A glycine sits midway along a strand of the Roadblock/LAMTOR2 domain-containing protein from Desulfonauticus, our target. Having no side chain, it leaves room among the hydrophobic residues around it. We approach this site with a minibinder of 72 residues.

Target sequence: MSNILDRLTSLEGVKGVWISVGGRKKSKILLSLDDRVKEQLEQVVNYCQEIVKGEKIVLGCKTEYDFFLINVFSSDTYVVVWAGETIDSAILKMEIDIILEEFFENNKSLFKKFKFW

Starting binder: MEPVAKLTVFAESDKPVQINFKLDGLPLFVTINKDGDASAEIADSDKYSVKVEPNEDITVDINIYRKDDDDQ

Backbone model:
Amino acid sequence: MSNILDRLTSLEGVKGVWISVGGRKKSKILLSLDDRVKEQLEQVVNYCQEIVKGEKIVLGCKTEYDFFLINVFSSDTYVVVWAGETIDSAILKMEIDIILEEFFENNKSLFKKFKFW
Amino acid sequence: MEPVAKLTVFAESDKPVQINFKLDGLPLFVTINKDGDASAEIADSDKYSVKVEPNEDITVDINIYRKDDDDQ
Repeated sequence: MSNILDRLTSLEGVKGVWISVGGRKKSKILLSLDDRVKEQLEQVVNYCQEIVKGEKIVLGCKTEYDFFLINVFSSDTYVVVWAGETIDSAILKMEIDIILEEFFENNKSLFKKFKFW
Repeated sequence: MEPVAKLTVFAESDKPVQINFKLDGLPLFVTINKDGDASAEIADSDKYSVKVEPNEDITVDINIYRKDDDDQ
């Protein structure tokens, strides 16, 4: 878990990362996030956790100041990345996707319920 | 006319995703369907209007305009 946090926060523009894996929560936050934005982010993640079935849910949200990429794999497993003035959110998303794929592949025993095939 | 707020969203999901946002304090309700079609509503429609425009691929631009800037 700490390795994926370090890899994600090392990406250019990333300001914070929140992870839950099987309900175990960790975060690495480099800048302060407004409490109202944090509450809204939590509400979005909670909603996705309630509806996710089988396939993961991916949400991207870009404003003038921020980019959020939310991956909800199950009711107890998610990865949220907060980035700022990132120049190209599509490139950042690709880099994040690679890290996530490697992480879940390396931790198959923890996540067999997400990757049955 | 320039929007007072701009949001670009996308979703990858088997099911319709309904998301409640507060963009700069404005309650905004977004629905993104499986086929990439999207809609949005804003709670204070007296002061603001919302324009939803599909972008390339699966992204959707949501632009919010202040009605006071247009007519009043």

The binder's first strand pairs with that target strand, making backbone hydrogen bonds to Val58, the glycine (Gly60) and Lys62. Its next loop and second strand meet the target's helical residues Gln40, Val44 and Tyr47. All structures and changes in binding here are computed predictions, with nothing measured at the bench. Each step makes one or more swaps in the template, meaning the best binder so far.

## Step 1: Positions 18 and 22

We swap glutamine 18 to lysine and lysine 22 to tyrosine. The old residues make backbone hydrogen bonds to the target's Tyr47 and Gln40, respectively. Predicted affinity: no real departure from the template, which stays.

Both bonds persist, and each new side chain packs against the same partner. Extra contact alone need not improve a design.

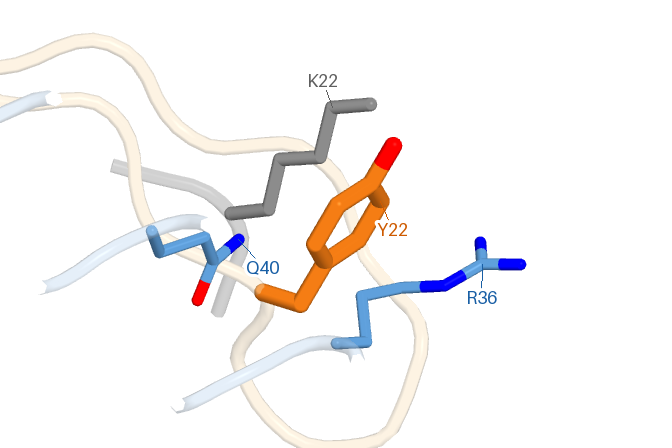
Lysine 22 to tyrosine beside target Arg36 and Gln40, with the old side chain gray, the new one orange and target residues blue. Dashes in these pictures mark polar contacts in a single prediction; the text follows the consensus of the predictions, so the two can differ.

## Step 2: Positions 7, 10 and 11

The first strand takes leucine 7 to proline, phenylalanine 10 to methionine and alanine 11 to glutamate. Leu7 rests on target Cys61, Phe10 on target Leu59, Gly60, Leu69 and Lys93, and Ala11 grazes target Val58 and Leu59. Summed up briefly, the prediction is far worse, and we keep the template.

No reliable pose emerges. Proline lacks an amide hydrogen and often disrupts strands, though any of the swaps could be responsible.

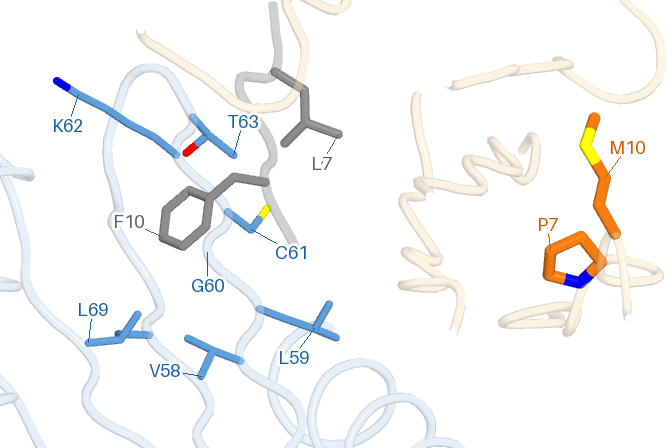
Phenylalanine 10 to methionine and leucine 7 to proline, overlaid on the earlier pose, with target Val58 through Thr63 and Leu69.

## Step 3: Position 12

We swap glutamate 12 to asparagine. Glu12 pairs with and packs against target Val58, and forms a salt bridge with target Lys93. With this swap built in, the target is expected to find the binder a looser partner, so Glu12 stays.

The variant cannot be placed with confidence. Asparagine is shorter and uncharged, and losing the negative charge near Lys93 is a plausible cause.

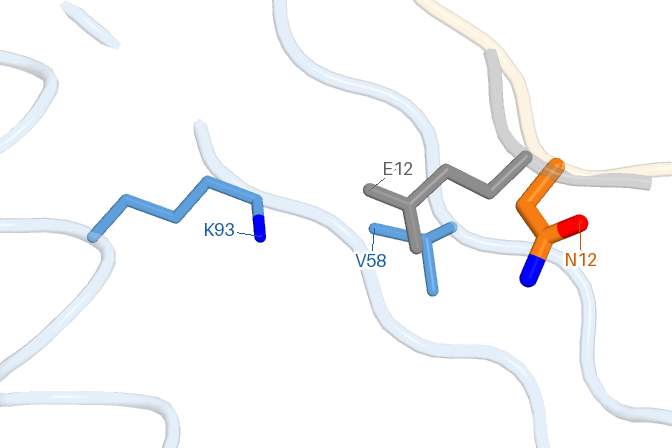
Glutamate 12 to asparagine, with target Val58 and Lys93.

## Step 4: Positions 10 and 20

Now come phenylalanine 10 to serine and asparagine 20 to phenylalanine. Phe10 lies over target Gly60, while Asn20, in the second strand, only brushes target Gln40 and Val44. Predicted affinity: a decline from the template, which we retain.

The binding geometry is again uncertain. Small, polar serine probably cannot fill the space the ring occupies, although its effect is not separated from that of Phe20.

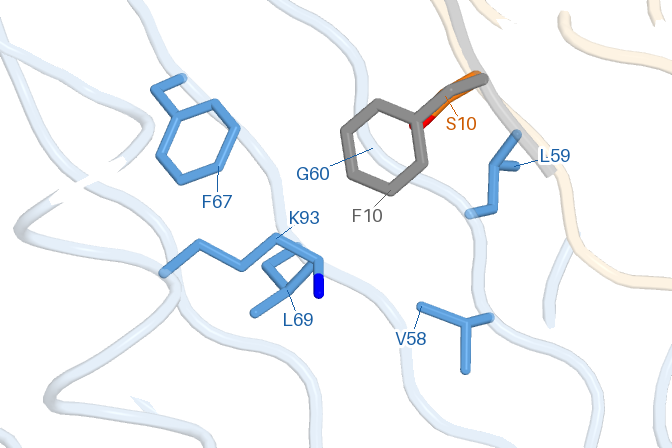
Phenylalanine 10 to serine, with target Val58, Leu59, Gly60, Phe67, Leu69 and Lys93.

## Step 5: Position 19

We swap isoleucine 19 to proline, where the binder's loop leans on target Val44 and Leu59. In a word, the prediction is better, and this becomes the template.

Pro19 packs against Leu59 alone, while the binder's Phe10 trades target Leu59 for Phe67. Proline restricts backbone rotation, so it may hold this loop in a shape that suits the site.

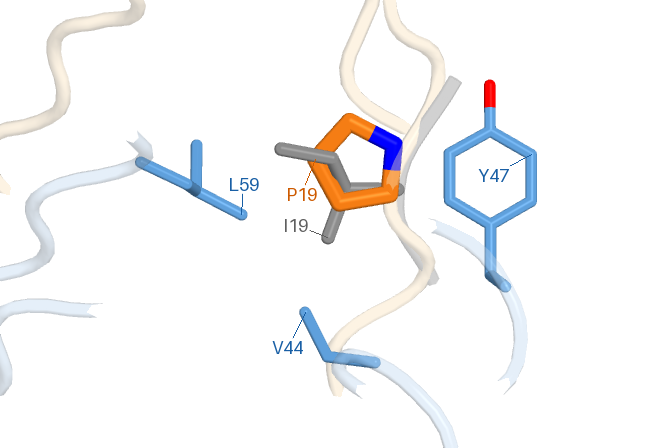
Isoleucine 19 to proline, with target Val44, Tyr47 and Leu59.

## Step 6: Positions 6, 9 and 13

The swaps are lysine 6 to histidine, valine 9 to alanine and serine 13 to alanine. Each old residue touches the target lightly: Lys6 at Lys62 and Thr63, Val9 at Gly60 and Cys61, Ser13 at Lys56 and Ile57. The target is predicted to find this a far looser partner, and the template stands.

There is no dependable pose, and such faint contacts do not explain the loss. One possibility is that alanine supports the strand less well than valine does.

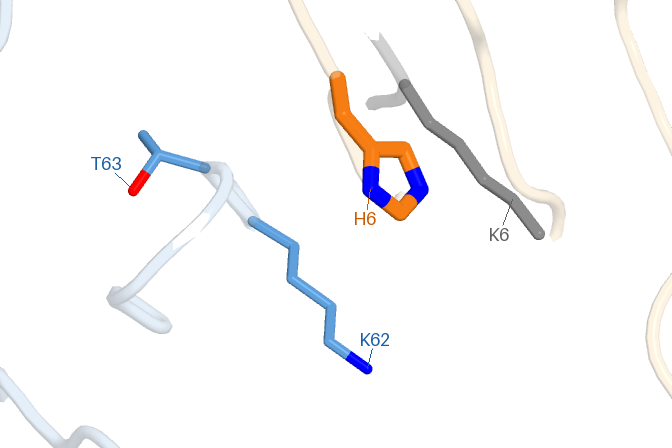
Lysine 6 to histidine, with target Lys62 and Thr63.

## Step 7: Positions 15, 18 and 37

We swap lysine 15 to histidine, glutamine 18 to arginine and aspartate 37 to serine. In the loop, Lys15 hydrogen bonds to the backbone of target Ile51, and Gln18 has its backbone bond to target Tyr47. Asp37, in the fourth strand, has no lasting contact. Predicted affinity: an improvement, so all three enter the template.

His15 and Arg18 keep those bonds, and Ser37 remains uninvolved. The binder's His15 and Val17 now pack against Ile51, and its Asp14 against target Glu55. A more snugly seated loop may explain the gain, but no single swap can claim it.

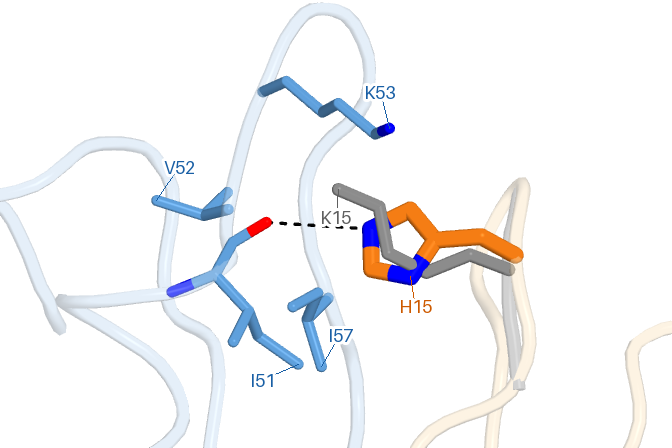
Lysine 15 to histidine, with target Ile51, Val52, Lys53 and Ile57.

## Step 8: Position 18

We swap arginine 18 to asparagine, at the backbone bond to target Tyr47. One word covers the computed result: worse. Arg18 stays.

Asn18 makes the same bond, so the contacts leave this decline unexplained.

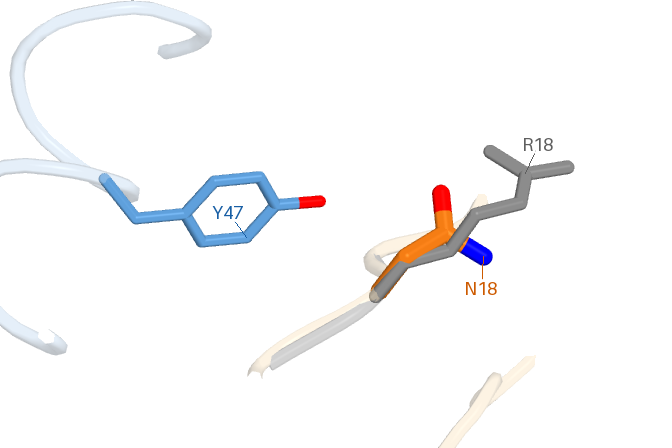
Arginine 18 to asparagine, with target Tyr47.

## Step 9: Positions 12, 18 and 20

Next are glutamate 12 to aspartate, arginine 18 to serine and asparagine 20 to valine. On the target, Glu12 engages Val58 and Lys93, Arg18 bonds to Tyr47, and Asn20 skims Val44. The target is expected to find this an essentially unchanged partner, so the template holds.

Those contacts survive except for the Lys93 salt bridge, and binder Val9 gains packing against target Cys61. Compared with asparagine in step 3, aspartate may preserve enough attraction through its charge, though the accompanying swaps could be compensating.

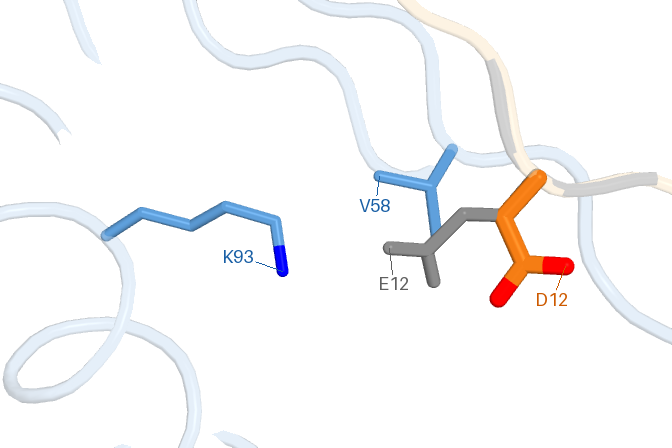
Glutamate 12 to aspartate, with target Val58 and Lys93.

## Step 10: Position 14

Aspartate 14 to lysine reverses the charge of a loop residue lying against target Glu55. In a word, the prediction is neutral, and Asp14 stays.

Lys14 still packs there, without a salt bridge. Meanwhile the binder's His15 and Val17 lose their hold on target Ile51. Relief of charge repulsion may offset that loss, or neither may matter much.

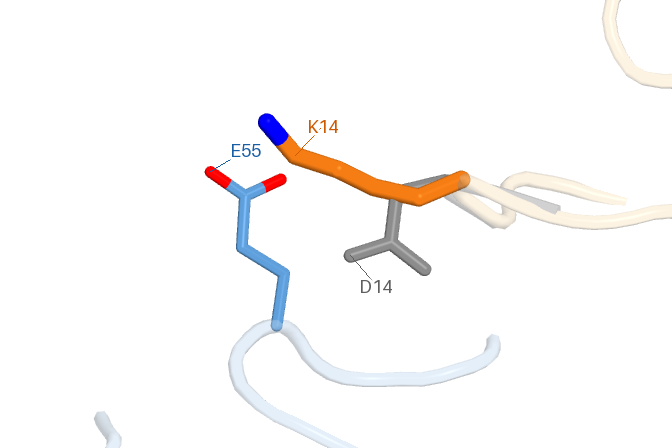
Aspartate 14 to lysine, with target Glu55.

## Step 11: Position 17

We swap valine 17 to alanine. From the loop, Val17 nestles against target Ile51 and Ile57. Predicted affinity: a steep decline from the template, which we keep.

No trustworthy pose remains. Because this swap comes alone, the loss traces to position 17, where alanine is probably too small to bridge the target's isoleucines and shield them from water.

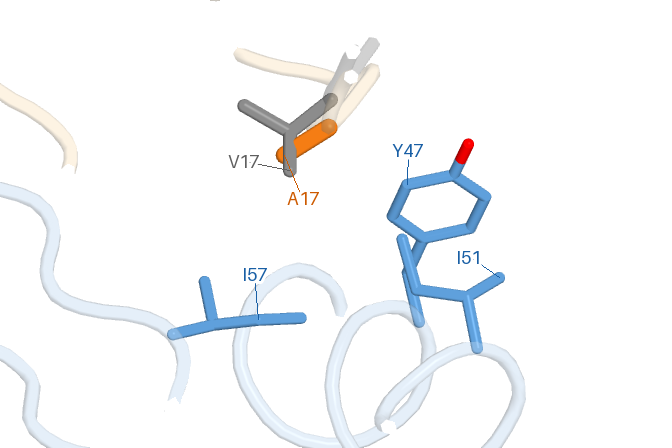
Valine 17 to alanine, with target Tyr47, Ile51 and Ile57.

## Step 12: Position 21

Phenylalanine 21 to tryptophan enlarges a second-strand residue that sits on target Cys61. The modelled outcome, in a word, is worse, so Phe21 stays.

Trp21 reaches target Gln40 and Val44 as well as Cys61. Elsewhere, binder Phe10 loses target Phe67 and binder Val17 loses target Ile51. The larger ring may nudge the rest of the binder out of place.

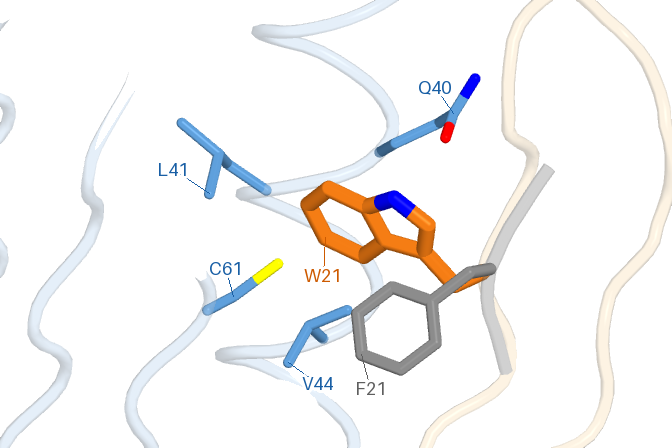
Phenylalanine 21 to tryptophan, with target Gln40, Leu41, Val44 and Cys61.

## Step 13: Position 7

We swap leucine 7 to glutamate. In this template, Leu7 only grazes target Cys61, Lys62 and Thr63. With glutamate there, the target is predicted to find a much looser partner, and we keep Leu7.

The binder's Glu7 and Val9 now pack against Cys61, while its Phe21 loses that contact. Drawing a charge out of water into a largely nonpolar spot is costly, which may account for the drop.

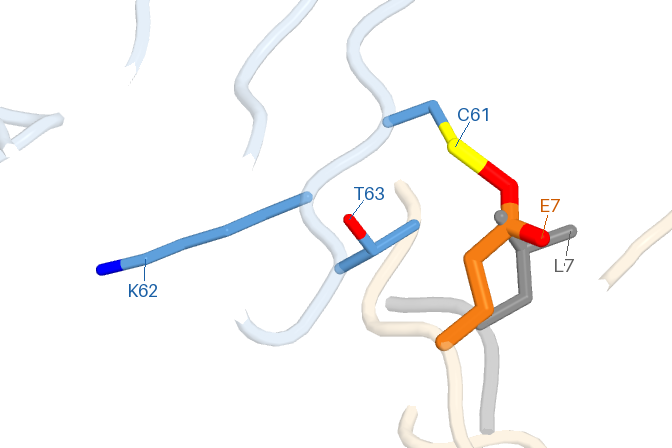
Leucine 7 to glutamate, with target Cys61, Lys62 and Thr63.

## Step 14: Position 22

We swap lysine 22 to arginine, where the second strand makes its backbone bond to target Gln40. Predicted affinity: about level with the template, which remains.

Arg22 keeps the bond and adds packing against Gln40, as tyrosine does in step 1. The backbone probably does the useful work here.

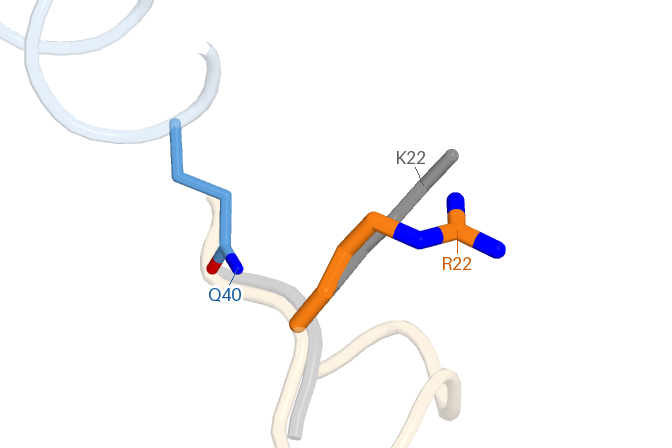
Lysine 22 to arginine, with target Gln40.

## Step 15: Positions 17 and 22

We combine valine 17 to alanine with lysine 22 to tyrosine. Val17 contacts target Ile51 and Ile57, and Lys22 bonds to target Gln40. Put briefly, the prediction is far worse, and neither swap is kept.

The binder finds no convincing placement. Ala17 alone has a similar effect in step 11, so it is the likely cause, and Tyr22 offers no rescue.

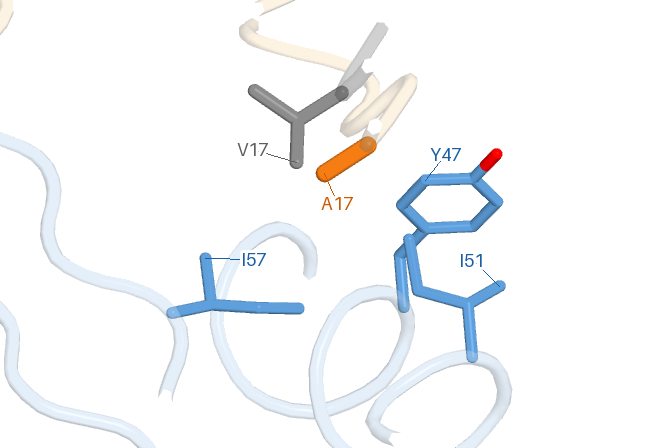
Valine 17 to alanine, beside target Tyr47, Ile51 and Ile57.

## Step 16: Positions 8 and 68

We swap threonine 8 to serine and aspartate 68 to glutamate. Thr8 pairs backbone to backbone with target Lys62, while Asp68, in the binder's helix, makes no stable contact. The target is expected to find this a tighter partner, and it becomes the template.

Ser8 keeps the pairing, and Glu68 stays off the interface. The new contacts come from binder Asp57, which forms a salt bridge with target Lys62 and a hydrogen bond to target Ser89, despite nearing the like-charged target Asp88. The loop carrying Asp57 may settle closer, but we cannot say which swap allows it.

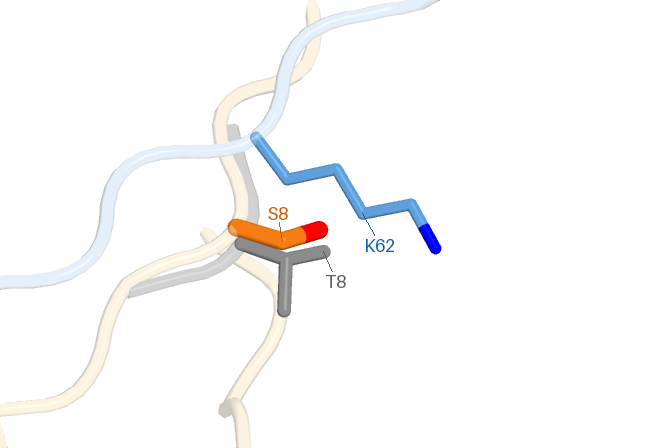
Threonine 8 to serine, with target Lys62.

## What this target wants

The step 16 design is the best overall, predicted to bind far better than the start. It carries Ser8, His15, Arg18, Pro19, Ser37 and Glu68.

Final binder: MEPVAKLSVFAESDHPVRPNFKLDGLPLFVTINKDGSASAEIADSDKYSVKVEPNEDITVDINIYRKEDDDQ

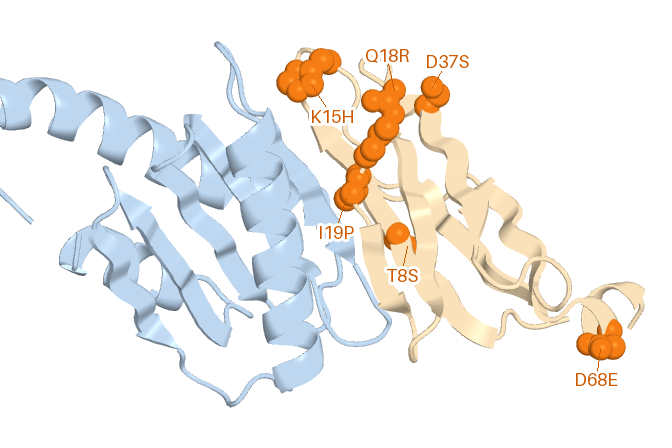
The whole final complex, target pale blue and binder pale orange, with side chains that differ from the start as orange spheres.

The predictions favor a binder strand whose positions 8, 10 and 12 pair with target Lys62, Gly60 and Val58. They favor an acidic residue at 12, near target Lys93, and apparently phenylalanine at 10, although that ring is never swapped alone.

In the binder's loop, the clearest preference is for valine at 17, against target Ile51 and Ile57, with proline favored at 19 against target Leu59. His15 and Arg18 belong to a favorable combination. Phenylalanine at 21 suits target Cys61, while position 22 accepts lysine or arginine, and probably tyrosine. Binder Asp57 adds polar contacts, and Ile58 rests on target Ala90 and Lys93.

The predictions disfavor glutamate at 7, asparagine at 12 or 18, alanine at 17 and tryptophan at 21. Combined swaps also suggest caution with proline or smaller side chains at positions 7, 9 and 10. Overall, they favor an intact strand pairing and hydrophobic side chains sized to fit, and added contact by itself is a poor guide.